# Substitutions in a minibinder against a bacterial DUF1460 domain-containing protein

The target is a bacterial DUF1460 domain-containing protein.

Target sequence: MKAKKHDESSCGDLIVDIGLLFINKLYKEGTLENSGKENLIVNVSAFDCTTLVETVLALAQCVAAGNISKHEFRKNLKSIRYRQGKMNDYSSRLHYFTDWLRDNEKKGILTDVSSSLGGKPQHKIINFMTVHRELYPALQNKAQLARMASIEKILSRKIFYVIEKDKVTTQRSKIYNGDIIAFTANQEGLDVAHVGFAFWQGKSLRLLHASSKEGAVVISKKNLVAYLKSNKKFTGIIVARPLF

Starting binder sequence: MTQQELAEKFLLEFAKALRKWKDEKQFKRILEIFQEGWDRFPEQVAASGGSDDNVDENEAYLRELLRKLR

Predicted complex (target, then binder):
Amino acid sequence: MKAKKHDESSCGDLIVDIGLLFINKLYKEGTLENSGKENLIVNVSAFDCTTLVETVLALAQCVAAGNISKHEFRKNLKSIRYRQGKMNDYSSRLHYFTDWLRDNEKKGILTDVSSSLGGKPQHKIINFMTVHRELYPALQNKAQLARMASIEKILSRKIFYVIEKDKVTTQRSKIYNGDIIAFTANQEGLDVAHVGFAFWQGKSLRLLHASSKEGAVVISKKNLVAYLKSNKKFTGIIVARPLF
Amino acid sequence: MTQQELAEKFLLEFAKALRKWKDEKQFKRILEIFQEGWDRFPEQVAASGGSDDNVDENEAYLRELLRKLR
């Protein structure tokens, strides 16, 4: 039973409580795409897996700080979504989730706990967006393509820690409500294929996420380990813990 | 005010309510009220071709829902 106010609880419990507001909202790709100058798009009606995480975090920050206003919500969302919180162009948006995690860890709003949960270092060439530029209208612009290619070269030199798919069961007790779960991709050139929040439902660790398969924001019917194992596109997980 | 702006305003009022709840019954009630307004308002209105024609009607409906939180 939830009988405790969030003003004295972990931010993870607040995060999942906020996330429950969005249950049944539509899954939709491309909600951040536009043809002009990059601007801060606020869509609270439909989500992809990343925009759900960003929106929930931005709201949870407002609640935790006791400053629940349109200005603060949008400020938090911009800070989370853009490299160093600075919105410039398409390439300043954090498209690769390992880049997103690294940048937000530097901002002090989360910590990547994958290494402490037995995650192994992985070095991977990251180039999915430029190799598949036909999927990204903004990358038809040669300057944006060149900037994205530069970012991909930087990301390809970095490591990230992955808890291998078959090792997640032994780490369940160290995964908390509101932890960000990033599912590492089998796909060549891509770091992360899917994201969501860890959600404890009784003794069952589940995923609160915007699911393309379900077409909506849901709590996964499978527990996290079963969800992970049932998807051949995933190789393992990264676990990041919000701090605010 | 656009439908998107109204949806954002509605969401922020519920974030305020979630800061203040004290027991499981109140928490469940907040979620139920939110889902009633949210399921009817944001997606259906946005999908109507981007029209803001019924924004005043939606705001009145949502204002009544918000009274249930107080």

Every structure and binding outcome described here comes from computational prediction, and none has been measured.

## Trial 1: A15Y, K16L and L31R

In the binder's first helix, A15 grazes target L59, V63 and I68, and K16 rests on I68. In its second helix, L31 contacts target L20. Together, A15Y, K16L and L31R are predicted to be damaging. The variant has no reliable pose, so the cause is uncertain, but tyrosine may be too large for the space around alanine.

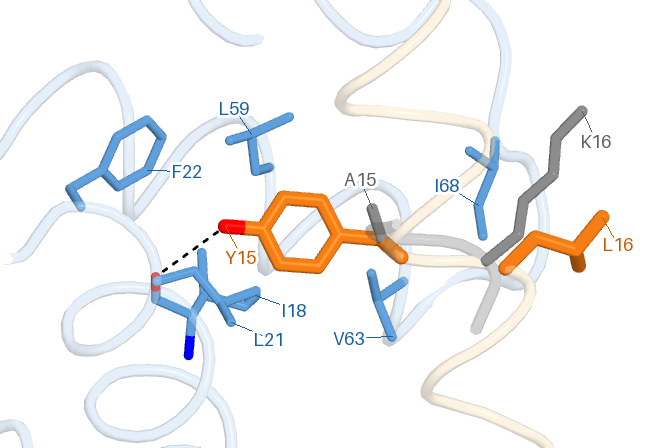
A15Y and K16L near target L59, V63 and I68, with old side chains gray, new ones orange and target residues blue. Dashes in these pictures mark polar contacts in a single prediction; the text follows the consensus of the predictions, so the two can differ.

## Trial 2: A15Y, E24D and D39Q

A15Y now accompanies substitutions at binder E24, which contacts target M1 and K2, and binder D39, which has no consistent partner. Computed binding goes down, and the binder cannot be placed with confidence. The recurrence of A15Y supports crowding at position 15 without isolating it.

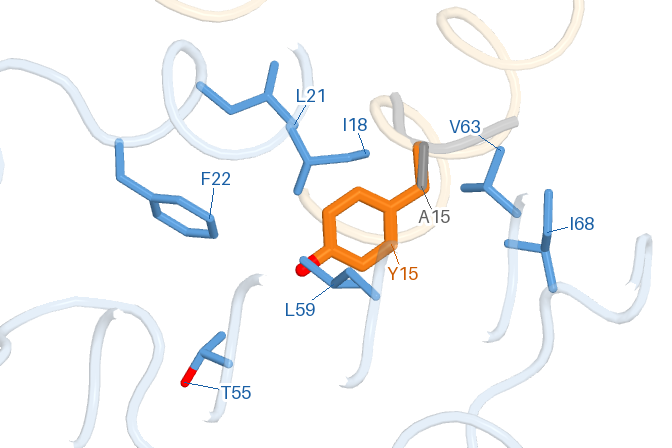
A15Y overlaid on the incumbent's pose, with target I18, F22, L59 and V63.

## Trial 3: L12A, L18P and E43R

Binder L12 lies against target I68, K70 and F73, while binder L18 and E43 meet target L21 and L26, respectively. Replacing all three is predicted to be damaging. No dependable pose emerges. Alanine plausibly gives up hydrophobic packing, and proline may distort the first helix.

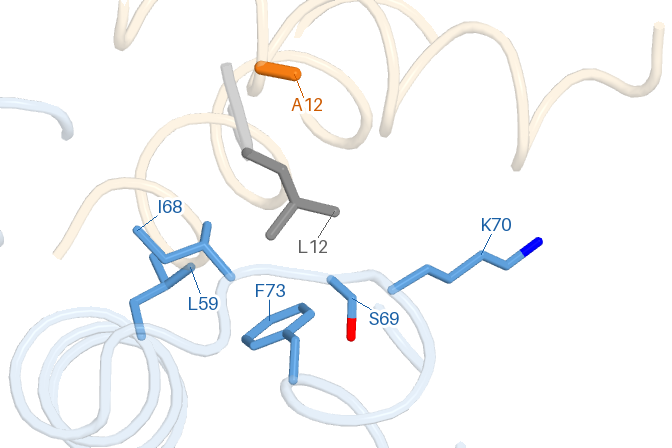
L12A overlaid on the incumbent's pose, with target I68, K70 and F73.

## Trial 4: W21A, F27I and G37F

The binder's loop residue W21 touches target K2 and A3, and its F27 touches target K2, D17 and L20. Binder G37 has no regular contact. With these substitutions, computed binding falls and the pose becomes uncertain. A ring in place of glycine could crowd the second helix, although the three effects cannot be separated.

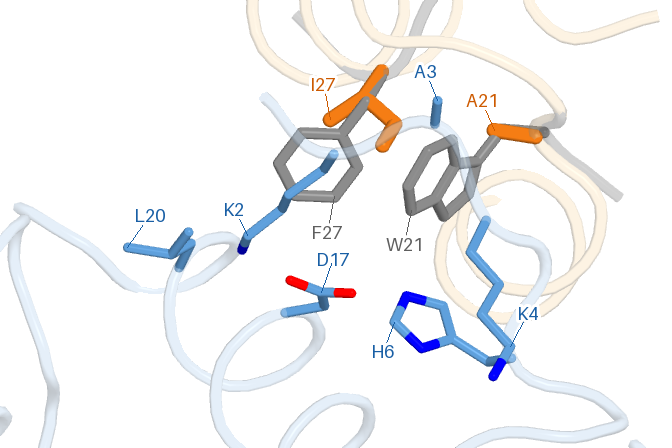
W21A and F27I overlaid on the incumbent's pose, with target K2, A3, D17 and L20.

## Trial 5: A15F, W21E and K22E

Phenylalanine replaces binder A15, beside target L59, V63 and I68. Glutamates replace binder W21, which meets target K2 and A3, and binder K22, which brushes A3. The set is predicted to be damaging and yields no trustworthy pose. An aromatic ring at position 15 again looks too bulky, though the added negative charge may contribute.

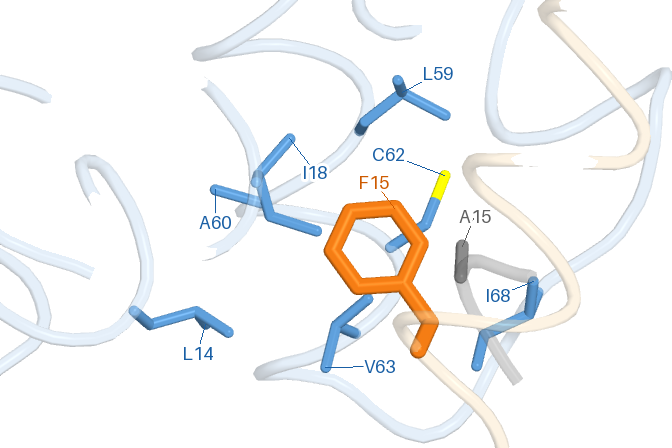
A15F overlaid on the incumbent's pose, with target I18, L59, V63 and I68.

## Trial 6: E8L, P42F and E43F

Binder E8 lies on target F73 and forms a salt bridge with target R74. Binder P42 lacks a stable contact, and its neighbour E43 touches target L26. The three hydrophobic replacements are predicted to be tolerated, and the starting design remains the incumbent. The pose changes, however: binder L8 meets target V63 and I68, binder F42 meets target V44, L59 and F73, and binder F43 also meets V44. This alternative packing may compensate for the lost salt bridge.

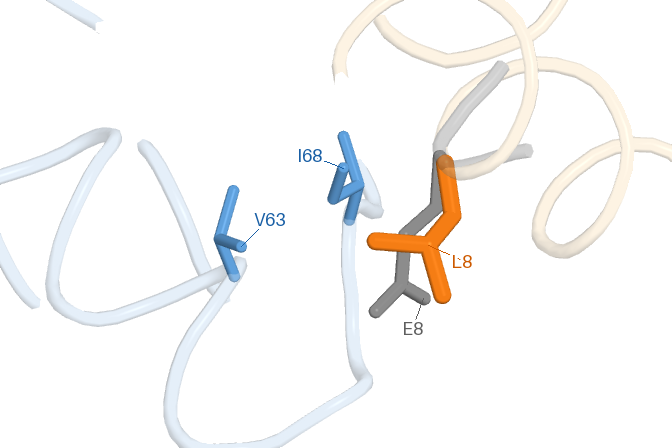
E8L with target V63 and I68, the old binder overlaid on the new pose.

## Trial 7: F34M, Q35V and E43M

Along the binder's second helix, F34 rests on target L21, Q35 skims target L21, I23 and N24, and E43 contacts target L26. Computed binding drops when all three are replaced. With no reliable pose, contacts offer no explanation. Loss of the aromatic ring and valine's low helix propensity are both possible causes.

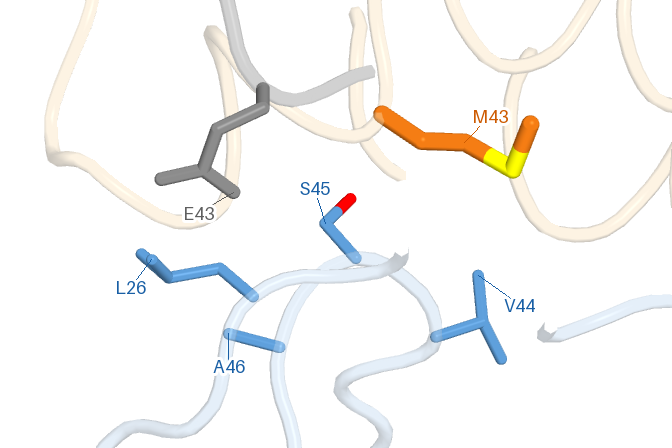
E43M overlaid on the incumbent's pose, with target L26, V44 and S45.

## Trial 8: E5S, A7R and K16R

Binder E5 and A7 lightly touch target K70 and V44, respectively, and binder K16 contacts target I68. These substitutions are predicted to be damaging, leaving the pose unresolved. They make the first helix more positive, which may be unfavourable near target K70 and R74.

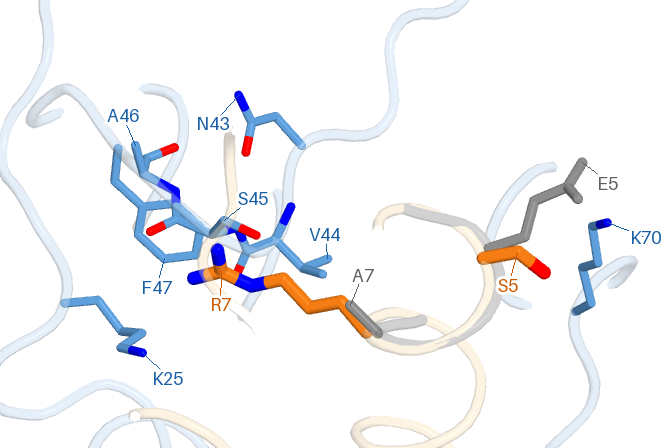
A7R and E5S overlaid on the incumbent's pose, with target K25, V44 and K70.

## Trial 9: W21A, L31Q and P42E

Binder W21 contacts target K2 and A3, binder L31 contacts target L20, and binder P42 has no settled partner. On their replacement, computed binding goes up sharply, and all three substitutions enter the incumbent.

Binder A21 only grazes target K2 and A3, as binder Q31 does target D17, L20 and L21. Binder E42 now lies against target K25, and binder E8 gains target V42. Exchanging proline for glutamate may regularize the helix while placing an acid near a lysine, but no substitution can be credited alone.

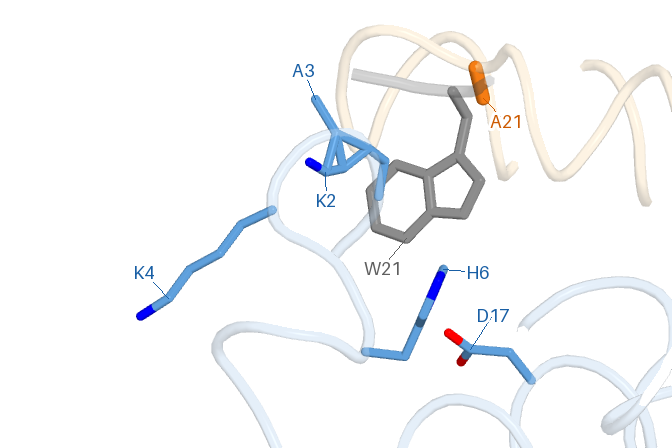
W21A with target K2, A3, K4 and H6.

## Trial 10: K16F, K22V and F27Y

In the new incumbent, K16 contacts target I68, K22 brushes target K2, and F27 rests on target M1 and D17. Computed binding is essentially unchanged by the substitutions, which are not retained. Binder F16 covers target V63, G66 and I68, and binder Y27 keeps target D17. Because binder R19 loses G66 and I68, packing may simply be redistributed.

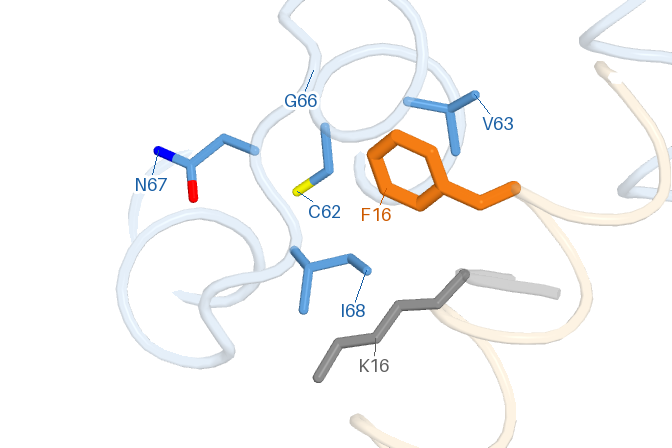
K16F with target V63, G66 and I68.

## Trial 11: E8M, L12V and D23N

Binder E8 contacts target V42 and F73 and pairs with R74. Binder L12 meets target I68, K70 and F73, whereas binder D23 scarcely reaches target K2. This combination is predicted to be severely damaging, and no credible pose remains. Removing the salt bridge while shortening a neighbouring hydrophobic anchor probably undermines the first helix's hold.

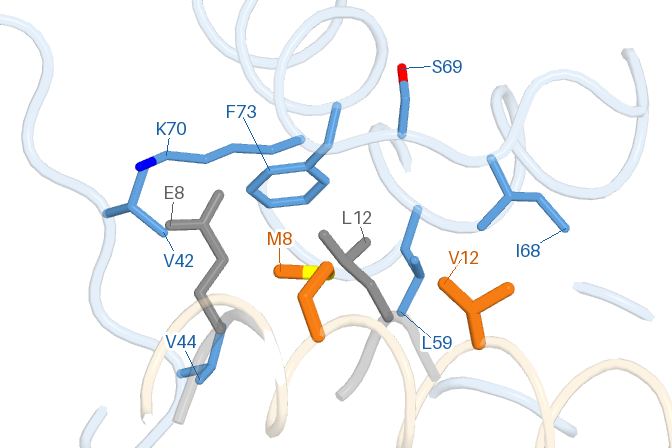
E8M and L12V with target V42, I68, K70 and F73.

## Trial 12: F27I

Isoleucine alone replaces binder F27, which lies against target M1 and D17. The substitution is predicted to be advantageous and is carried forward. Binder I27 touches target K5 and D17. Binder L18 gains target I18, while binder Q31 gains target L20 and a hydrogen bond to the D17 backbone, although binder Q35 and E42 lose contacts. Removing the ring may let this region settle closer to the target. Both F27I and W21A appeared in trial 4, making G37F the likelier liability there.

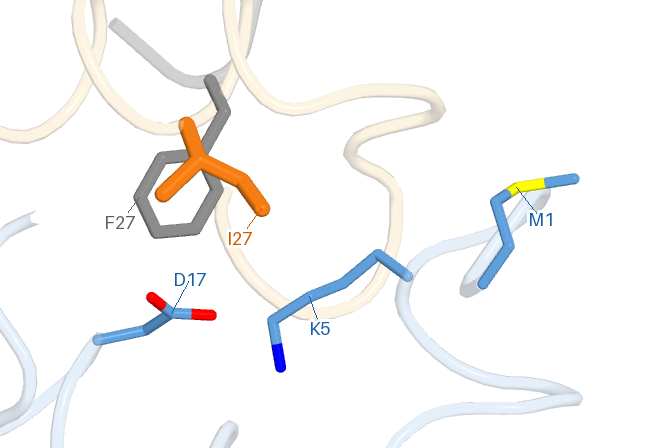
F27I with target M1, K5 and D17.

## Trial 13: A21D, W38Y and E42H

Binder A21 now has no persistent contact, binder W38 rests on target K25 and V44, and binder E42 skims target K25 and S45. Computed binding goes down steeply with these substitutions.

Binder Y38 keeps K25 and hydrogen-bonds to the backbone of target V44 and S45, both of which binder H42 also touches. Binder D21 remains unengaged. Farther away, binder R19 loses target G66 and I68 and its hydrogen bond to the V63 backbone. The local gains may therefore come at the expense of the first helix's fit.

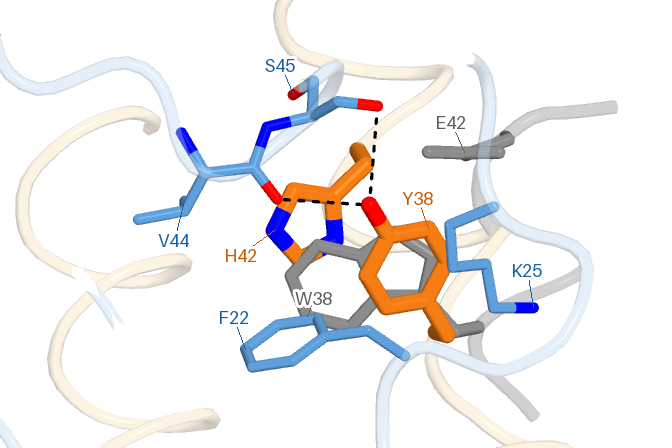
W38Y and E42H with target K25, V44 and S45.

## Trial 14: E8S

Serine replaces binder E8, which contacts target V42 and F73 and forms the salt bridge with R74. This single substitution is predicted to be strongly damaging. The binder adopts another pose, with its S8 only grazing target V63 and I68. Glutamate's reach and charge apparently help set the orientation. Even the tolerated variant containing E8L changed pose.

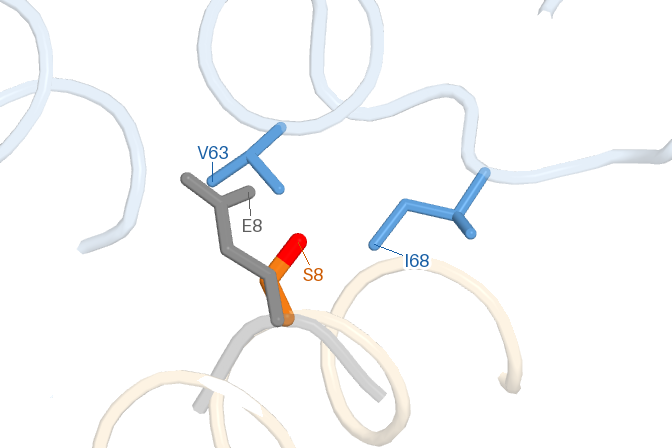
E8S with target V63 and I68, the old binder overlaid on the new pose.

## Trial 15: K16L, E24P and W38F

Binder K16 touches target I68, binder E24 has no regular partner, and binder W38 contacts target K25 and V44. Computed binding goes up, and the triple variant becomes the incumbent.

Binder L16 spans target V63 and I68, binder F38 retains K25, and binder P24 makes no lasting contact. Binder L12 trades target K70 for L59 and C62, while binder E5 picks up K70. Leucine plausibly suits the nonpolar patch better than lysine, though the other substitutions may share the credit.

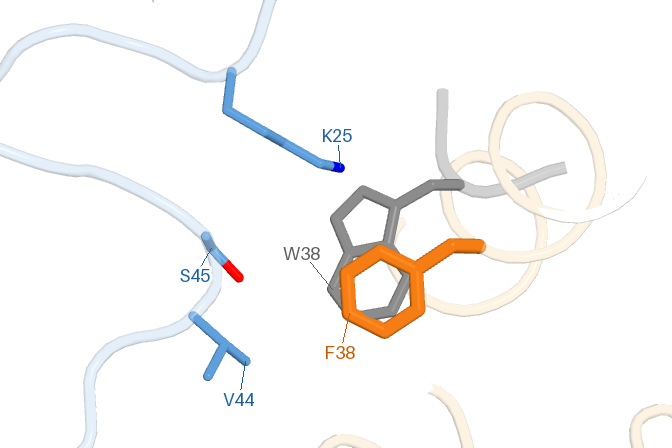
W38F with target K25, V44 and S45.

## Trial 16: L16H, F38R and D39T

Binder L16 covers target V63 and I68. Binder F38 and D39 both engage target K25, through packing and a salt bridge, respectively. Replacing the three is predicted to be damaging.

Binder H16 hydrogen-bonds to the backbone of target I68, and binder R38 to target S45. However, R38 brings positive charge close to K25, and binder T39 loses the salt bridge, as does binder E5 with target K70. Poorer charge pairing probably outweighs the new hydrogen bonds.

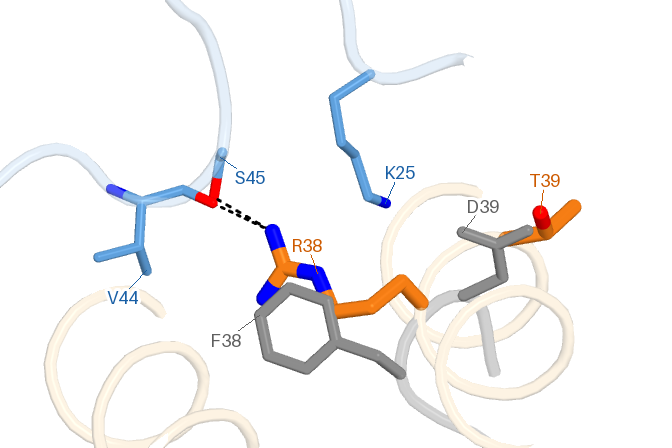
F38R and D39T with target K25, V44 and S45.

## Trial 17: I27K

Lysine replaces binder I27, which rests against target D17. The change is predicted to be tolerated, and the incumbent stands. Binder K27 keeps the contact and adds a salt bridge with D17, whose benefit may be offset by the cost of desolvating the charges and ordering a flexible side chain.

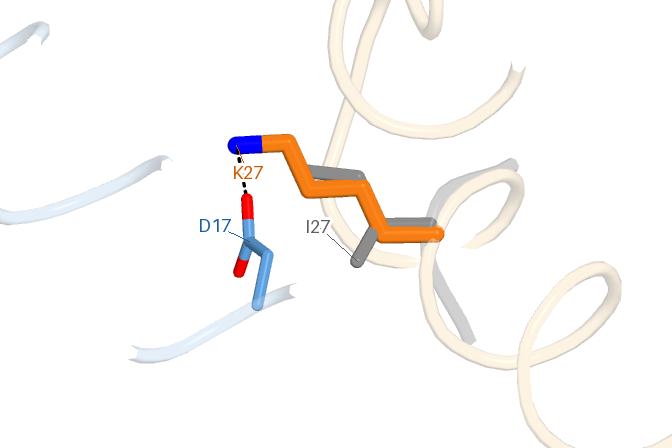
I27K with target D17.

## The design with K16L, W21A, E24P, F27I, L31Q, W38F and P42E

The best design overall is the trial 15 variant, which also carries the substitutions from trials 9 and 12. Its computed binding is far above that of the starting design, and its interface is predicted with confidence.

Final binder sequence: MTQQELAEKFLLEFALALRKAKDPKQIKRIQEIFQEGFDRFEEQVAASGGSDDNVDENEAYLRELLRKLR

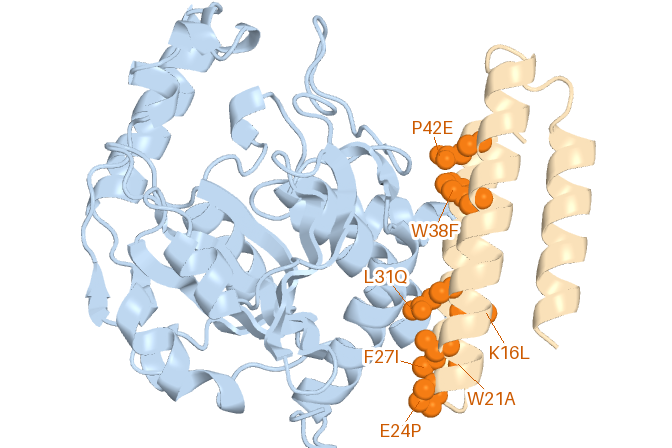
The whole final complex, with the target pale blue, the binder pale orange and side chains that differ from the start as orange spheres.

The predictions favour a first helix that presents a nonpolar face to the target. Binder L11, L12, L16 and L18 together cover target I18, L21, F22, V44, L59, C62, V63, I68 and F73, with a small alanine at binder position 15. Binder R19 extends the packing to target L14, V63 and A64. On the second helix, the favoured residues are isoleucine or lysine at 27 beside target D17, glutamine at 31 to reach the target backbone, and phenylalanines at 34 and 38 against target L21 and K25.

Acidic side chains are favoured opposite the target's basic residues. Binder E8 with target R74 has the most direct support, while binder E5 pairs with target K70, and binder D39 and E42 with target K25.

The predictions argue against losing glutamate at binder position 8. Less directly, because these substitutions come in groups, they disfavour aromatic rings at 15 or 37, shorter side chains at 12, proline at 18 and positive charge beside target K25. An added hydrogen bond or salt bridge does not by itself ensure better computed binding.